# Refining a nanobody against a bacterial NifU domain protein

Target sequence: MNLEKSKKRIAKRVKMSRQGYPEITIEYFGKAAGCADGVSVKFCLEEGAEIQEQRFSSVIDAREDEAIQSAMVKIIERSEAMSVVQIEGVTAVG

Starting nanobody (VHH): QVQLVETGGGLVQPGGSLRLSCTASGFTVSDYFMTWYRQAPGKQRELVAVIYDDGSITNYTDSVRGRFTISRDNTKNMVYLQMNSLKPEDTAVYYCNVLFSPSWGQGTQVTVSS

Folding the sequences together gives this model.
């Protein structure tokens, strides 16, 4: 799946998201707010359940990385998540 | 019935190698990203490795990068973890799972000790 189609599918899921579980949380992180060195994808099956986390690293910008964006589409769709929450922006780390 | 069975664990000396196998039944692994997790006594389960559904990309937690290799054989419905240069801190129960599945198998014990 190409980059633009992947980004649109993720954006649609976040926009159309219902509250509830299973819940996926997407958070981009980087050394500076203008470039995402990676993304954290968290999954929670039900309230109070163990949170599972998968991180992906990018040498460019995770938001523009076709492999990462395509992988996230697959993960979201196959998880049968009811809600997809994206934390706005790029969280500065380190 | 959906089932993942981990095998290949055992006792090994530091610097040794083990190959873990994961046999899936009741579903087709080729549809999924597959993972290995591990849990040491008194610690939370942690991700070790992930392999994409078609095997095109693998990723590893930093502490095992360069020492462990995840692989898959979709025709046999199996996933593997080759563990080289084992260290005492690698001692744990190792679990194979579908990425983001809440259902865990029994795991296979790996003990690295002098």
């Amino acid at each position: 799946m190409n980059l633009e189609k992947s980004k649109k599918r993720i954006a649609k899921r976040v926009k159309m998201s219902r509250q509830g579980y299973p819940e996926i949380t997407i958070e981009y992180f980087g050394k500076a707010a203008g470039c995402a060195d990676g993304v954290s994808v968290k999954f929670c099956l039900e309230e109070g359940a163990e949170i599972q986390e998968q991180r992906f690293s990018s040498v460019i910008d995770a938001r523009e990385d076709e492999a990462i964006q395509s992988a996230m589409v697959k993960i979201i769709e196959r998880s049968e998540a009811m809600s997809v929450v994206q934390i706005e922006g790029v969280t500065a780390v380190g | 019935q959906v089932q993942l069975v981990e095998t290949g664990g055992g006792l090994v000396q530091p610097g040794g190698s083990l190959r873990l196998s994961c046999t899936a039944s009741g579903f087709t692994v080729s549809d999924y990203f597959m993972t290995w997790y591990r849990q040491a006594p008194g610690k939370q389960r942690e991700l070790v490795a992930v392999i994409y559904d078609d095997g095109s990309i693998t990723n590893y937690t930093d502490s095992v990068r360069g020492r462990f290799t995840i692989s898959r054989d979709n025709t046999k419905n199996m996933v593997y973890l080759q563990m080289n240069s084992l260290k005492p801190e690698d001692t744990a129960v190792y679990y194979c799972n579908v990425l983001f599945s809440p259902s865990w198998g029994q795991g296979t014990q790996v003990t690295v000790s002098s």

The target is a bacterial NIF system FeS cluster assembly NifU N-terminal domain-containing protein. Its site combines a helical face (Ala67 to Ser79), strand residues (Ile24, Val41, Phe43 and Gln52 to Ser57) and the loop residues Leu45 and Glu50. Numbering runs sequentially along each chain, with no antibody scheme.

Every structure and binding outcome here is computed, not measured. Each round makes replacements in the parent, the best design so far.

## Round 1: F100I and S101V

In the binder's CDR3, Phe100 rests against the target's Val41, Phe43, Gln52, Gln54 and Ile75, while Ser101 hydrogen-bonds through its backbone to Gln52. Bottom line on F100I with S101V: poorer predicted binding. The variant cannot be placed reliably. Isoleucine may fill the ring's space badly, but either replacement could be responsible.

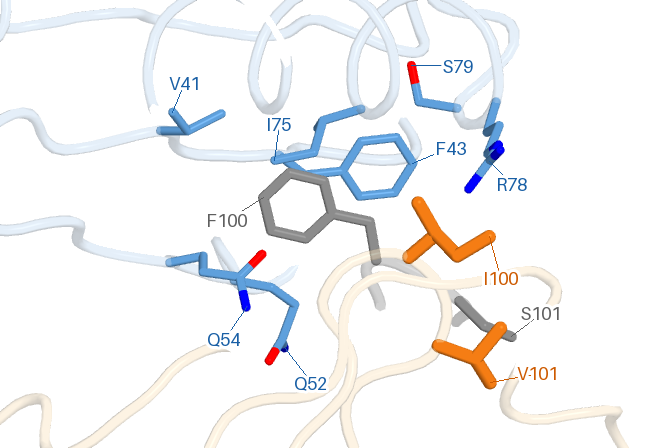
F100I and S101V near the target's Phe43, Gln52 and Ile75, with old side chains gray, new ones orange and target residues blue. Here and below, any dashes link polar atoms that lie close in one sampled model; the text follows the consensus of the predictions, so the two can differ.

## Round 2: F100Y and P102E

The binder's Phe100 occupies a largely nonpolar pocket, and Pro102 touches the target's Leu45. With F100Y and P102E, predicted binding deteriorates sharply versus the parent. No dependable pose emerges. Both replacements bring polar groups to greasy surfaces, a plausible cost.

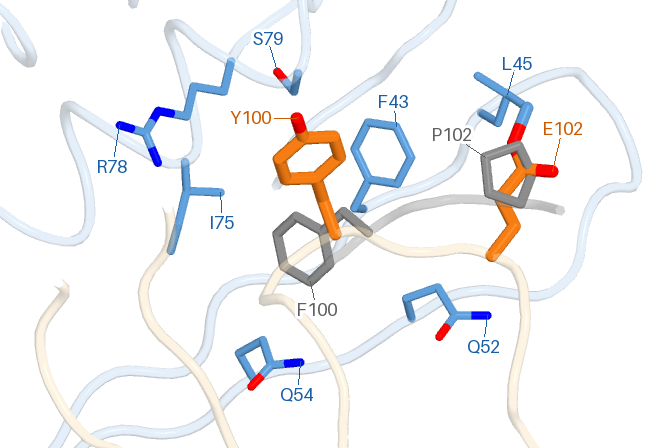
F100Y and P102E with the target's Phe43, Leu45 and Ile75.

## Round 3: V50F and L99V

Val50 in CDR2 contacts the target's Gln54, and Leu99 in CDR3 contacts its Ile75. Carrying V50F and L99V, the binder is expected to attach more firmly, and it becomes the parent.

Phe50 adds the target's Phe56, and Val99 keeps Ile75. Elsewhere, the binder's Phe100 reaches Ile24, its Arg45 lies against Glu50, and its Tyr52 hydrogen-bonds to the Ala67 backbone. The interface may be settling closer, though neither replacement can be credited separately.

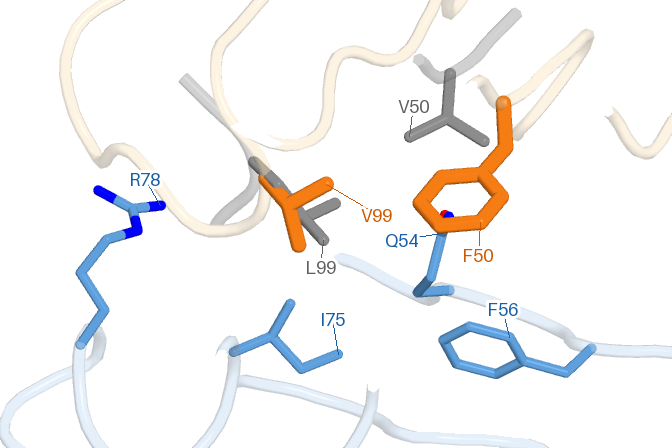
L99V and V50F with the target's Gln54, Phe56 and Ile75.

## Round 4: F100L and S101P

The binder's Phe100 now includes the target's Ile24 in its pocket, and Ser101 supplies the backbone bond to Gln52. Bottom line on F100L with S101P: much poorer predicted binding. The pose is uncertain. Leucine lacks the broad ring, and proline restricts the backbone and has no amide hydrogen, so either could disturb the loop.

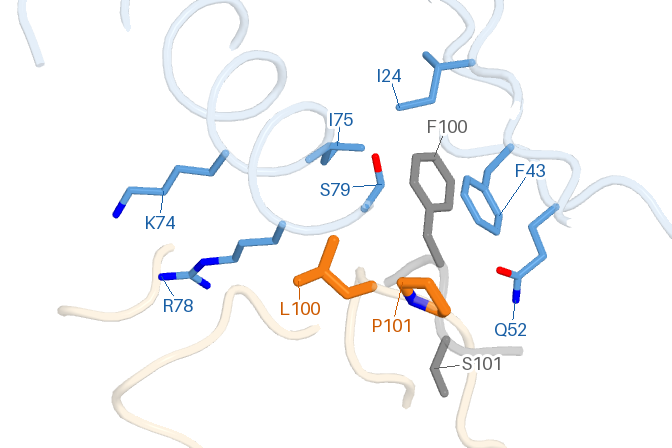
F100L and S101P with the target's Ile24, Phe43 and Gln52.

## Round 5: Y32V and N59Q

Tyr32 in CDR1 leans on the target's Arg78, while Asn59 in CDR2 only grazes its Arg55, Phe56 and Ser57. With Y32V and N59Q, predicted binding improves over the parent, and both are carried forward.

Val32 hardly meets Arg78, but Gln59 lies against Phe56 and hydrogen-bonds to the Ser57 backbone. Glutamine's extra methylene probably brings its amide within reach of the strand, although Y32V may also contribute.

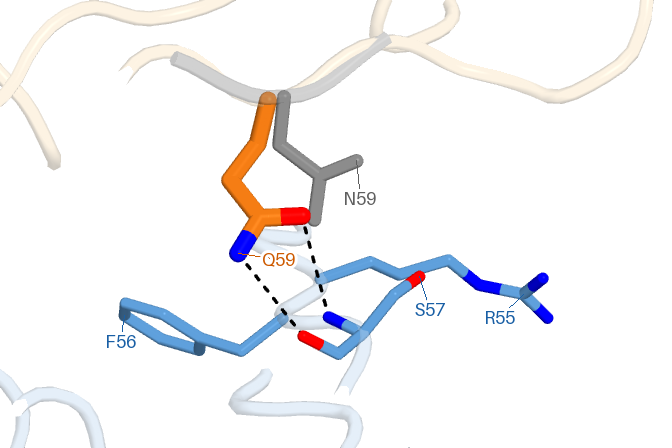
N59Q beside the target's Arg55, Phe56 and Ser57.

## Round 6: F33M and F50R

Phe33 in CDR1 covers the target's helix at Ala71, Lys74 and Ile75. The binder's Phe50 now contacts only Phe56. Carrying F33M and F50R, the binder is expected to attach far less firmly. Its placement is unreliable. Losing a flat ring against the helix or crowding a charge into the interface could each explain this.

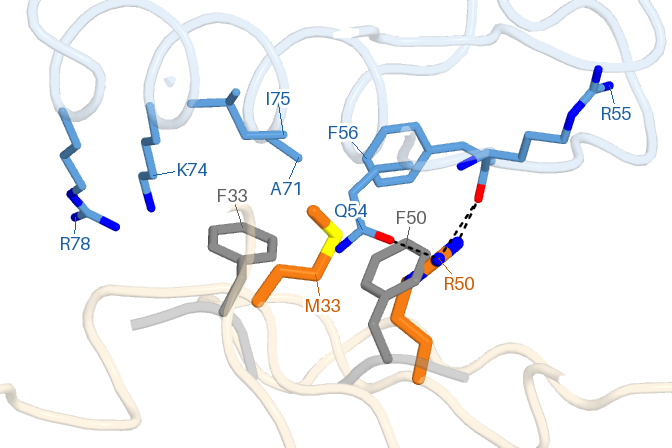
F33M and F50R with the target's Phe56, Ala71, Lys74 and Ile75.

## Round 7: F50V

The binder's Phe50, which touches the target's Phe56, returns to valine. Bottom line on F50V: greatly improved predicted binding. This design becomes the parent.

Val50 sits against the target's Gln54, and the framework's Tyr37 gains a hydrogen bond to the Glu53 backbone. The smaller side chain probably lets the binder approach the strand. In hindsight, round 3's gain likely came from L99V: a successful pair can hide an unhelpful member.

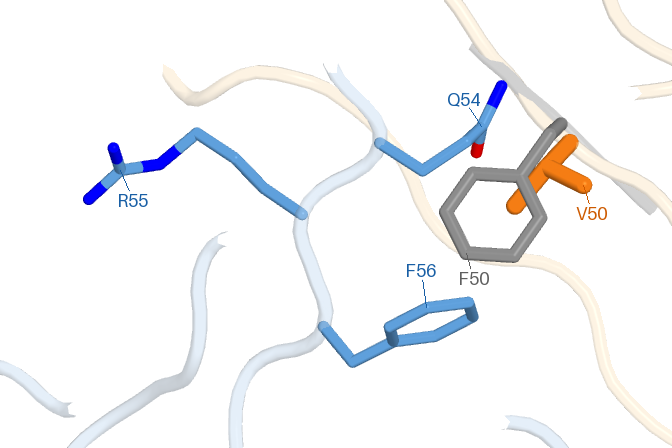
F50V beside the target's Gln54, Arg55 and Phe56.

## Round 8: Q59R and V99I

The binder's Gln59 engages the target's Phe56 and Ser57 backbone, and Val99 touches its Gln54 and Ile75. With Q59R and V99I, predicted binding deteriorates sharply versus the parent. No trustworthy pose is found. Both side chains grow, so either might upset a close fit.

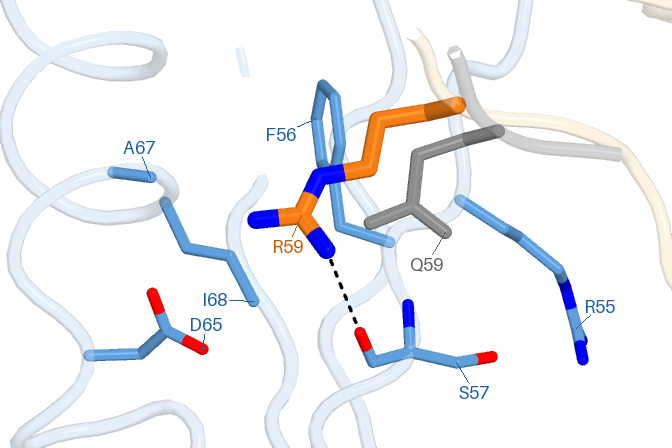
Q59R near the target's Arg55, Phe56 and Ser57.

## Round 9: Y52F and S101G

Tyr52 in CDR2 contacts the target's Phe56 and Ala71, and the binder's Ser101 makes its backbone bond to Gln52. Carrying Y52F and S101G, the binder is expected to attach about as firmly, so the parent stays.

Phe52 and Gly101 preserve those contacts, suggesting that neither hydroxyl matters much. The binder's Tyr37 loses a bond to Gln54 and its Pro102 leaves Leu45, at little apparent cost.

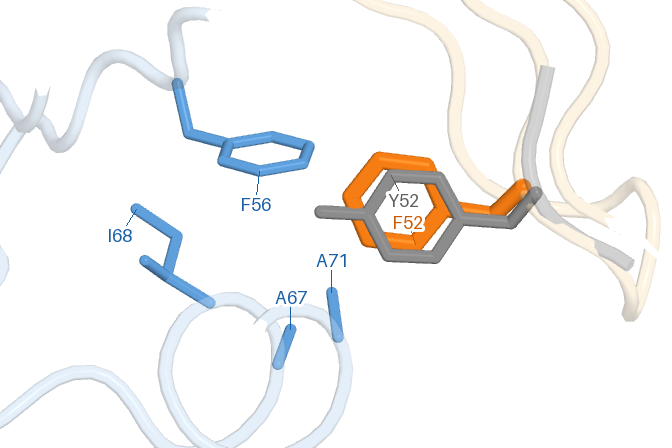
Y52F with the target's Phe56, Ala67 and Ala71.

## Round 10: D31E and V99I

Asp31 in CDR1 only brushes the target's Arg78, while the binder's Val99 meets Gln54 and Ile75. Bottom line on D31E with V99I: much poorer predicted binding.

Both new residues keep the same neighbors, but the binder's Thr35 loses its hydrogen bond to Gln54, and its Phe100 loses Ile24. Extra bulk at 99 may be displacing nearby residues.

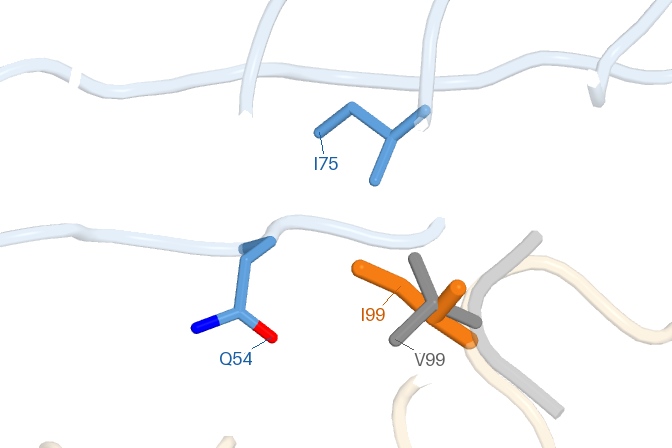
V99I beside the target's Gln54 and Ile75.

## Round 11: V99L and F100Y

The binder's Val99 touches the target's Gln54 and Ile75, and Phe100's pocket now extends to Ser79. With V99L and F100Y, predicted binding deteriorates sharply versus the parent.

Leu99 keeps its partners. Tyr100 hydrogen-bonds to the Val41 backbone and, through its own backbone, to Gln52, but misses Ile24 and Ser79. The binder's Thr35 and Tyr37 lose their bonds to Gln54, and its Leu47 leaves Arg55. The new bonds apparently cannot offset a disturbed fit.

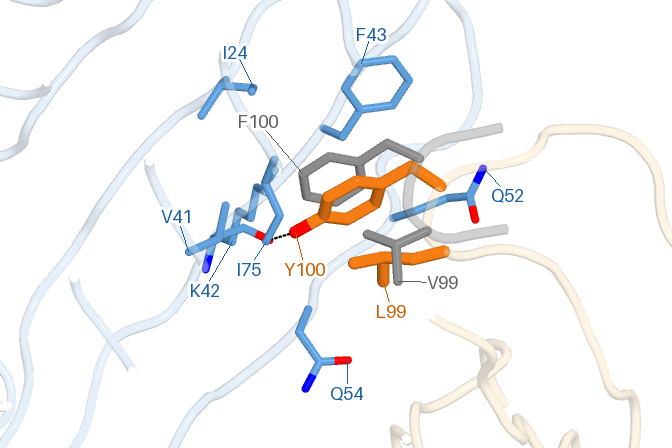
F100Y and V99L with the target's Ile24, Val41, Gln54 and Ile75.

## Round 12: V50D and F100M

The binder's Val50 adjoins the target's Gln54, and Phe100 fills the pocket. Carrying V50D and F100M, the binder is expected to attach far less firmly. The pose is unresolved. Burying aspartate is costly, and flexible methionine may be a poor substitute for a rigid ring.

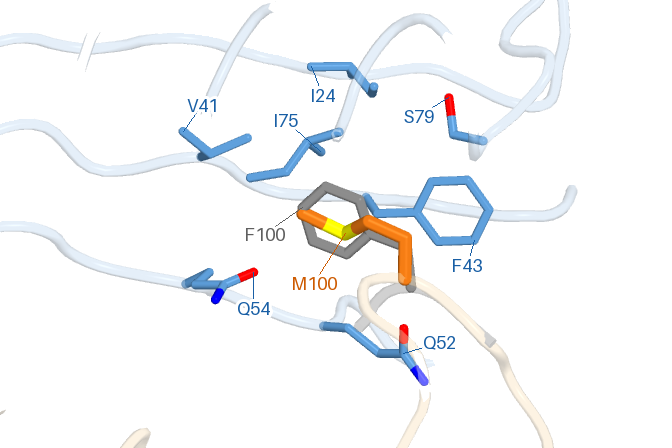
F100M among the target's Ile24, Val41, Phe43 and Ile75.

## Round 13: V99I

This replacement adds one carbon to the binder's Val99, next to the target's Gln54 and Ile75. Bottom line on V99I: much poorer predicted binding.

Ile99 retains both contacts, yet the binder's Thr35 and Tyr37 lose their bonds to Gln54, and its Phe100 loses Ile24. The larger side chain probably acts as a wedge. V99I alone could therefore account for rounds 8 and 10.

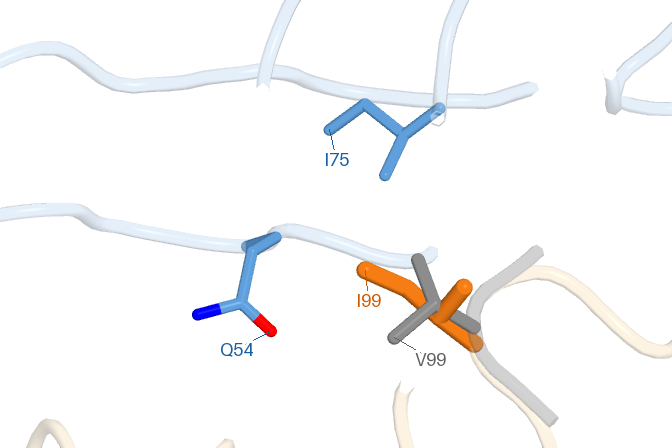
V99I with the target's Gln54 and Ile75.

## Round 14: V99L and S101H

The binder's Val99 contacts the target's Gln54 and Ile75, and Ser101's backbone bonds to Gln52. With V99L and S101H, predicted binding deteriorates versus the parent.

Both positions keep their contacts, but the losses elsewhere match round 13. That points toward bulk at 99, without clearing histidine.

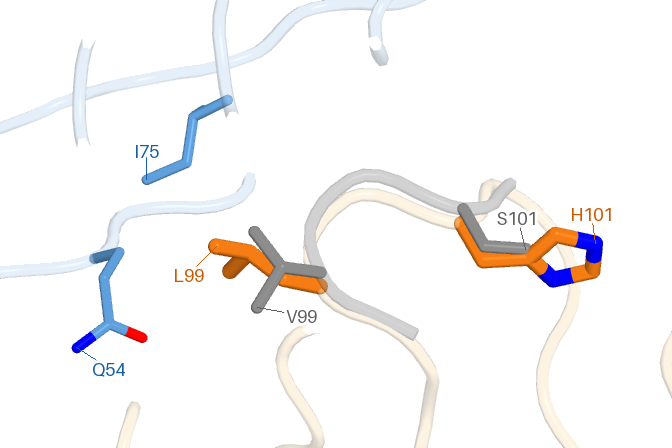
V99L and S101H with the target's Gln54 and Ile75.

## Round 15: Y52F

This replacement removes the hydroxyl from the binder's Tyr52, which lies against the target's Phe56 and Ala71. Carrying Y52F, the binder is expected to attach about equally firmly, and the parent is retained.

Phe52 keeps both contacts, so the ring seems to do the work. The binder's Tyr37 again loses its bond to Gln54, suggesting that this bond alone is dispensable.

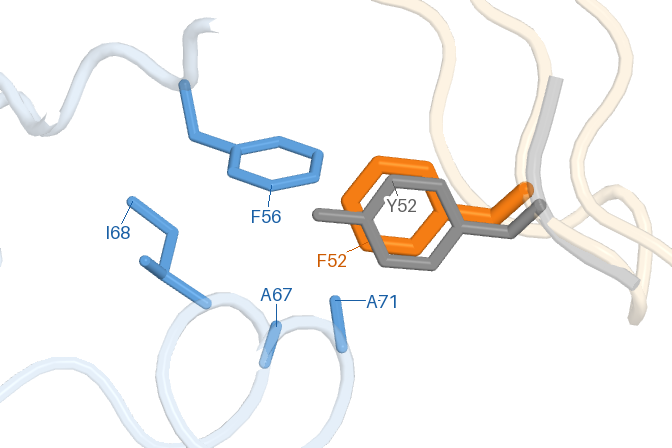
Y52F near the target's Phe56, Ile68 and Ala71.

## Round 16: V32Y and V99L

The binder's Val32 skims the target's Arg78, and Val99 meets Gln54 and Ile75. Both revert to their starting residues. Bottom line on V32Y with V99L: much poorer predicted binding.

Tyr32 scarcely reaches Arg78, and Leu99 keeps its neighbors. The binder's Thr35, Leu47 and Phe100 lose Gln54, Arg55 and Ile24 respectively, again consistent with crowding at 99.

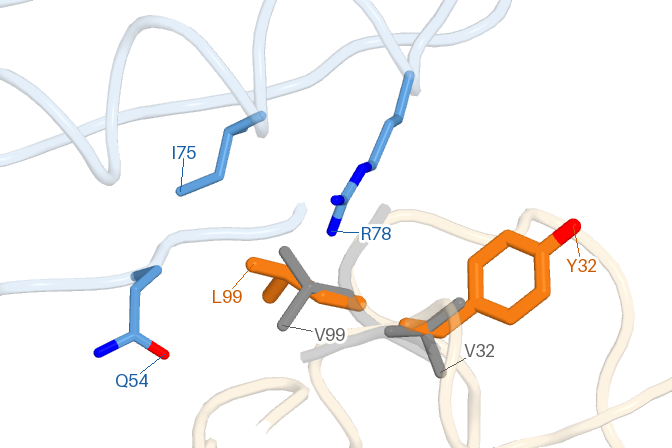
V99L and V32Y with the target's Gln54, Ile75 and Arg78.

## Round 17: T35Y and P102V

Thr35 in CDR1 hydrogen-bonds to the target's Gln54, and the binder's Pro102 touches Leu45. With T35Y and P102V, predicted binding deteriorates sharply versus the parent.

Tyr35 bonds to Gln54 and presses against it, Val102 keeps Leu45, and the binder's Phe100 gains a backbone bond to Gln52. However, its Tyr37 loses the Glu53 bond, and its Leu47 leaves Gln54 and Arg55. The large ring may push the framework off the strand, though P102V could contribute.

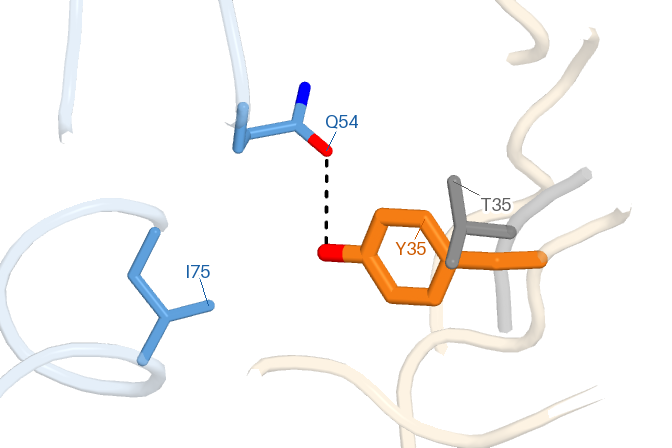
T35Y beside the target's Gln54 and Ile75.

## Round 18: Y52K and F100K

The binder's Tyr52 contacts the target's Phe56 and Ala71, while Phe100 fills the pocket beside Ile75. Carrying Y52K and F100K, the binder is expected to attach far less firmly. No convincing pose results. Trading rings for charges on nonpolar surfaces is the likely cause.

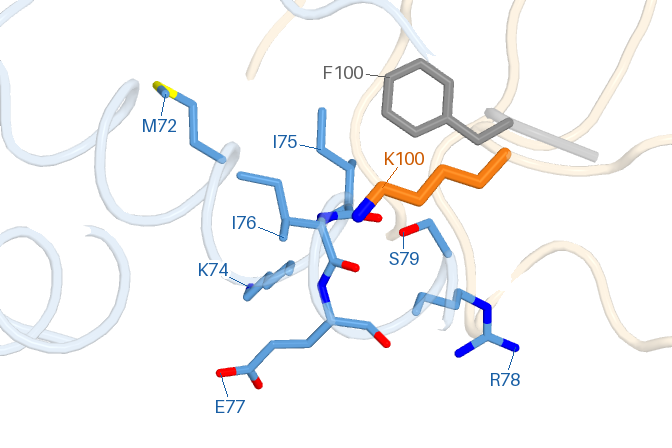
F100K laid onto the earlier design's pose, near the target's Lys74, Ile75 and Arg78.

## What this target wants from a binder

The best design comes from round 7 and differs from the start by Y32V, N59Q and L99V. Its predicted binding is far better, and its interface is modelled with confidence.

Final sequence: QVQLVETGGGLVQPGGSLRLSCTASGFTVSDVFMTWYRQAPGKQRELVAVIYDDGSITQYTDSVRGRFTISRDNTKNMVYLQMNSLKPEDTAVYYCNVVFSPSWGQGTQVTVSS

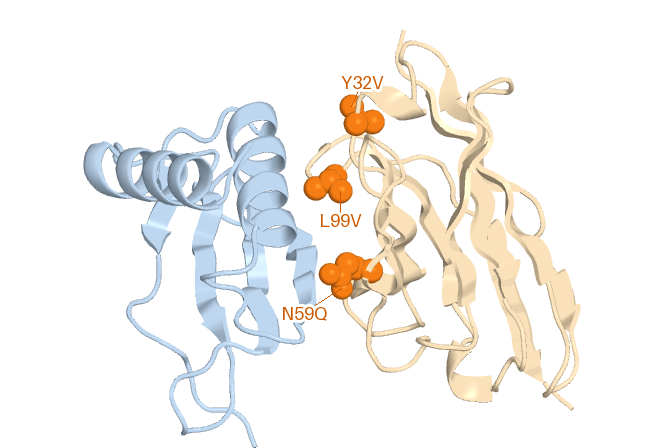
The final complex, with the target pale blue, the binder pale orange and side chains that differ from the start as orange spheres.

The predictions favor aromatic rings on the nonpolar patches. The binder's Phe100 fills the pocket around the target's Ile24, Val41, Phe43 and Ile75, its Phe33 covers the helix, and tyrosine or phenylalanine at 52 meets Phe56 and Ala71. Every variant replacing Phe100 or Phe33 fares worse, although each carries a second replacement.

Around the target's Gln54, the predictions favor small side chains: valine at binder positions 50 and 99, and probably threonine at 35. Polar contacts complete the interface, with the binder's Tyr37 and Gln59 bonding to the strand backbone, Ser101's backbone bonding to Gln52, and Arg45 and Asp53 forming salt bridges with the target's Glu50 and Lys74.

The clearest things to avoid are isoleucine at 99 and phenylalanine at 50. Paired replacements also argue against leucine at 99, proline at 101 and new charges at nonpolar contacts.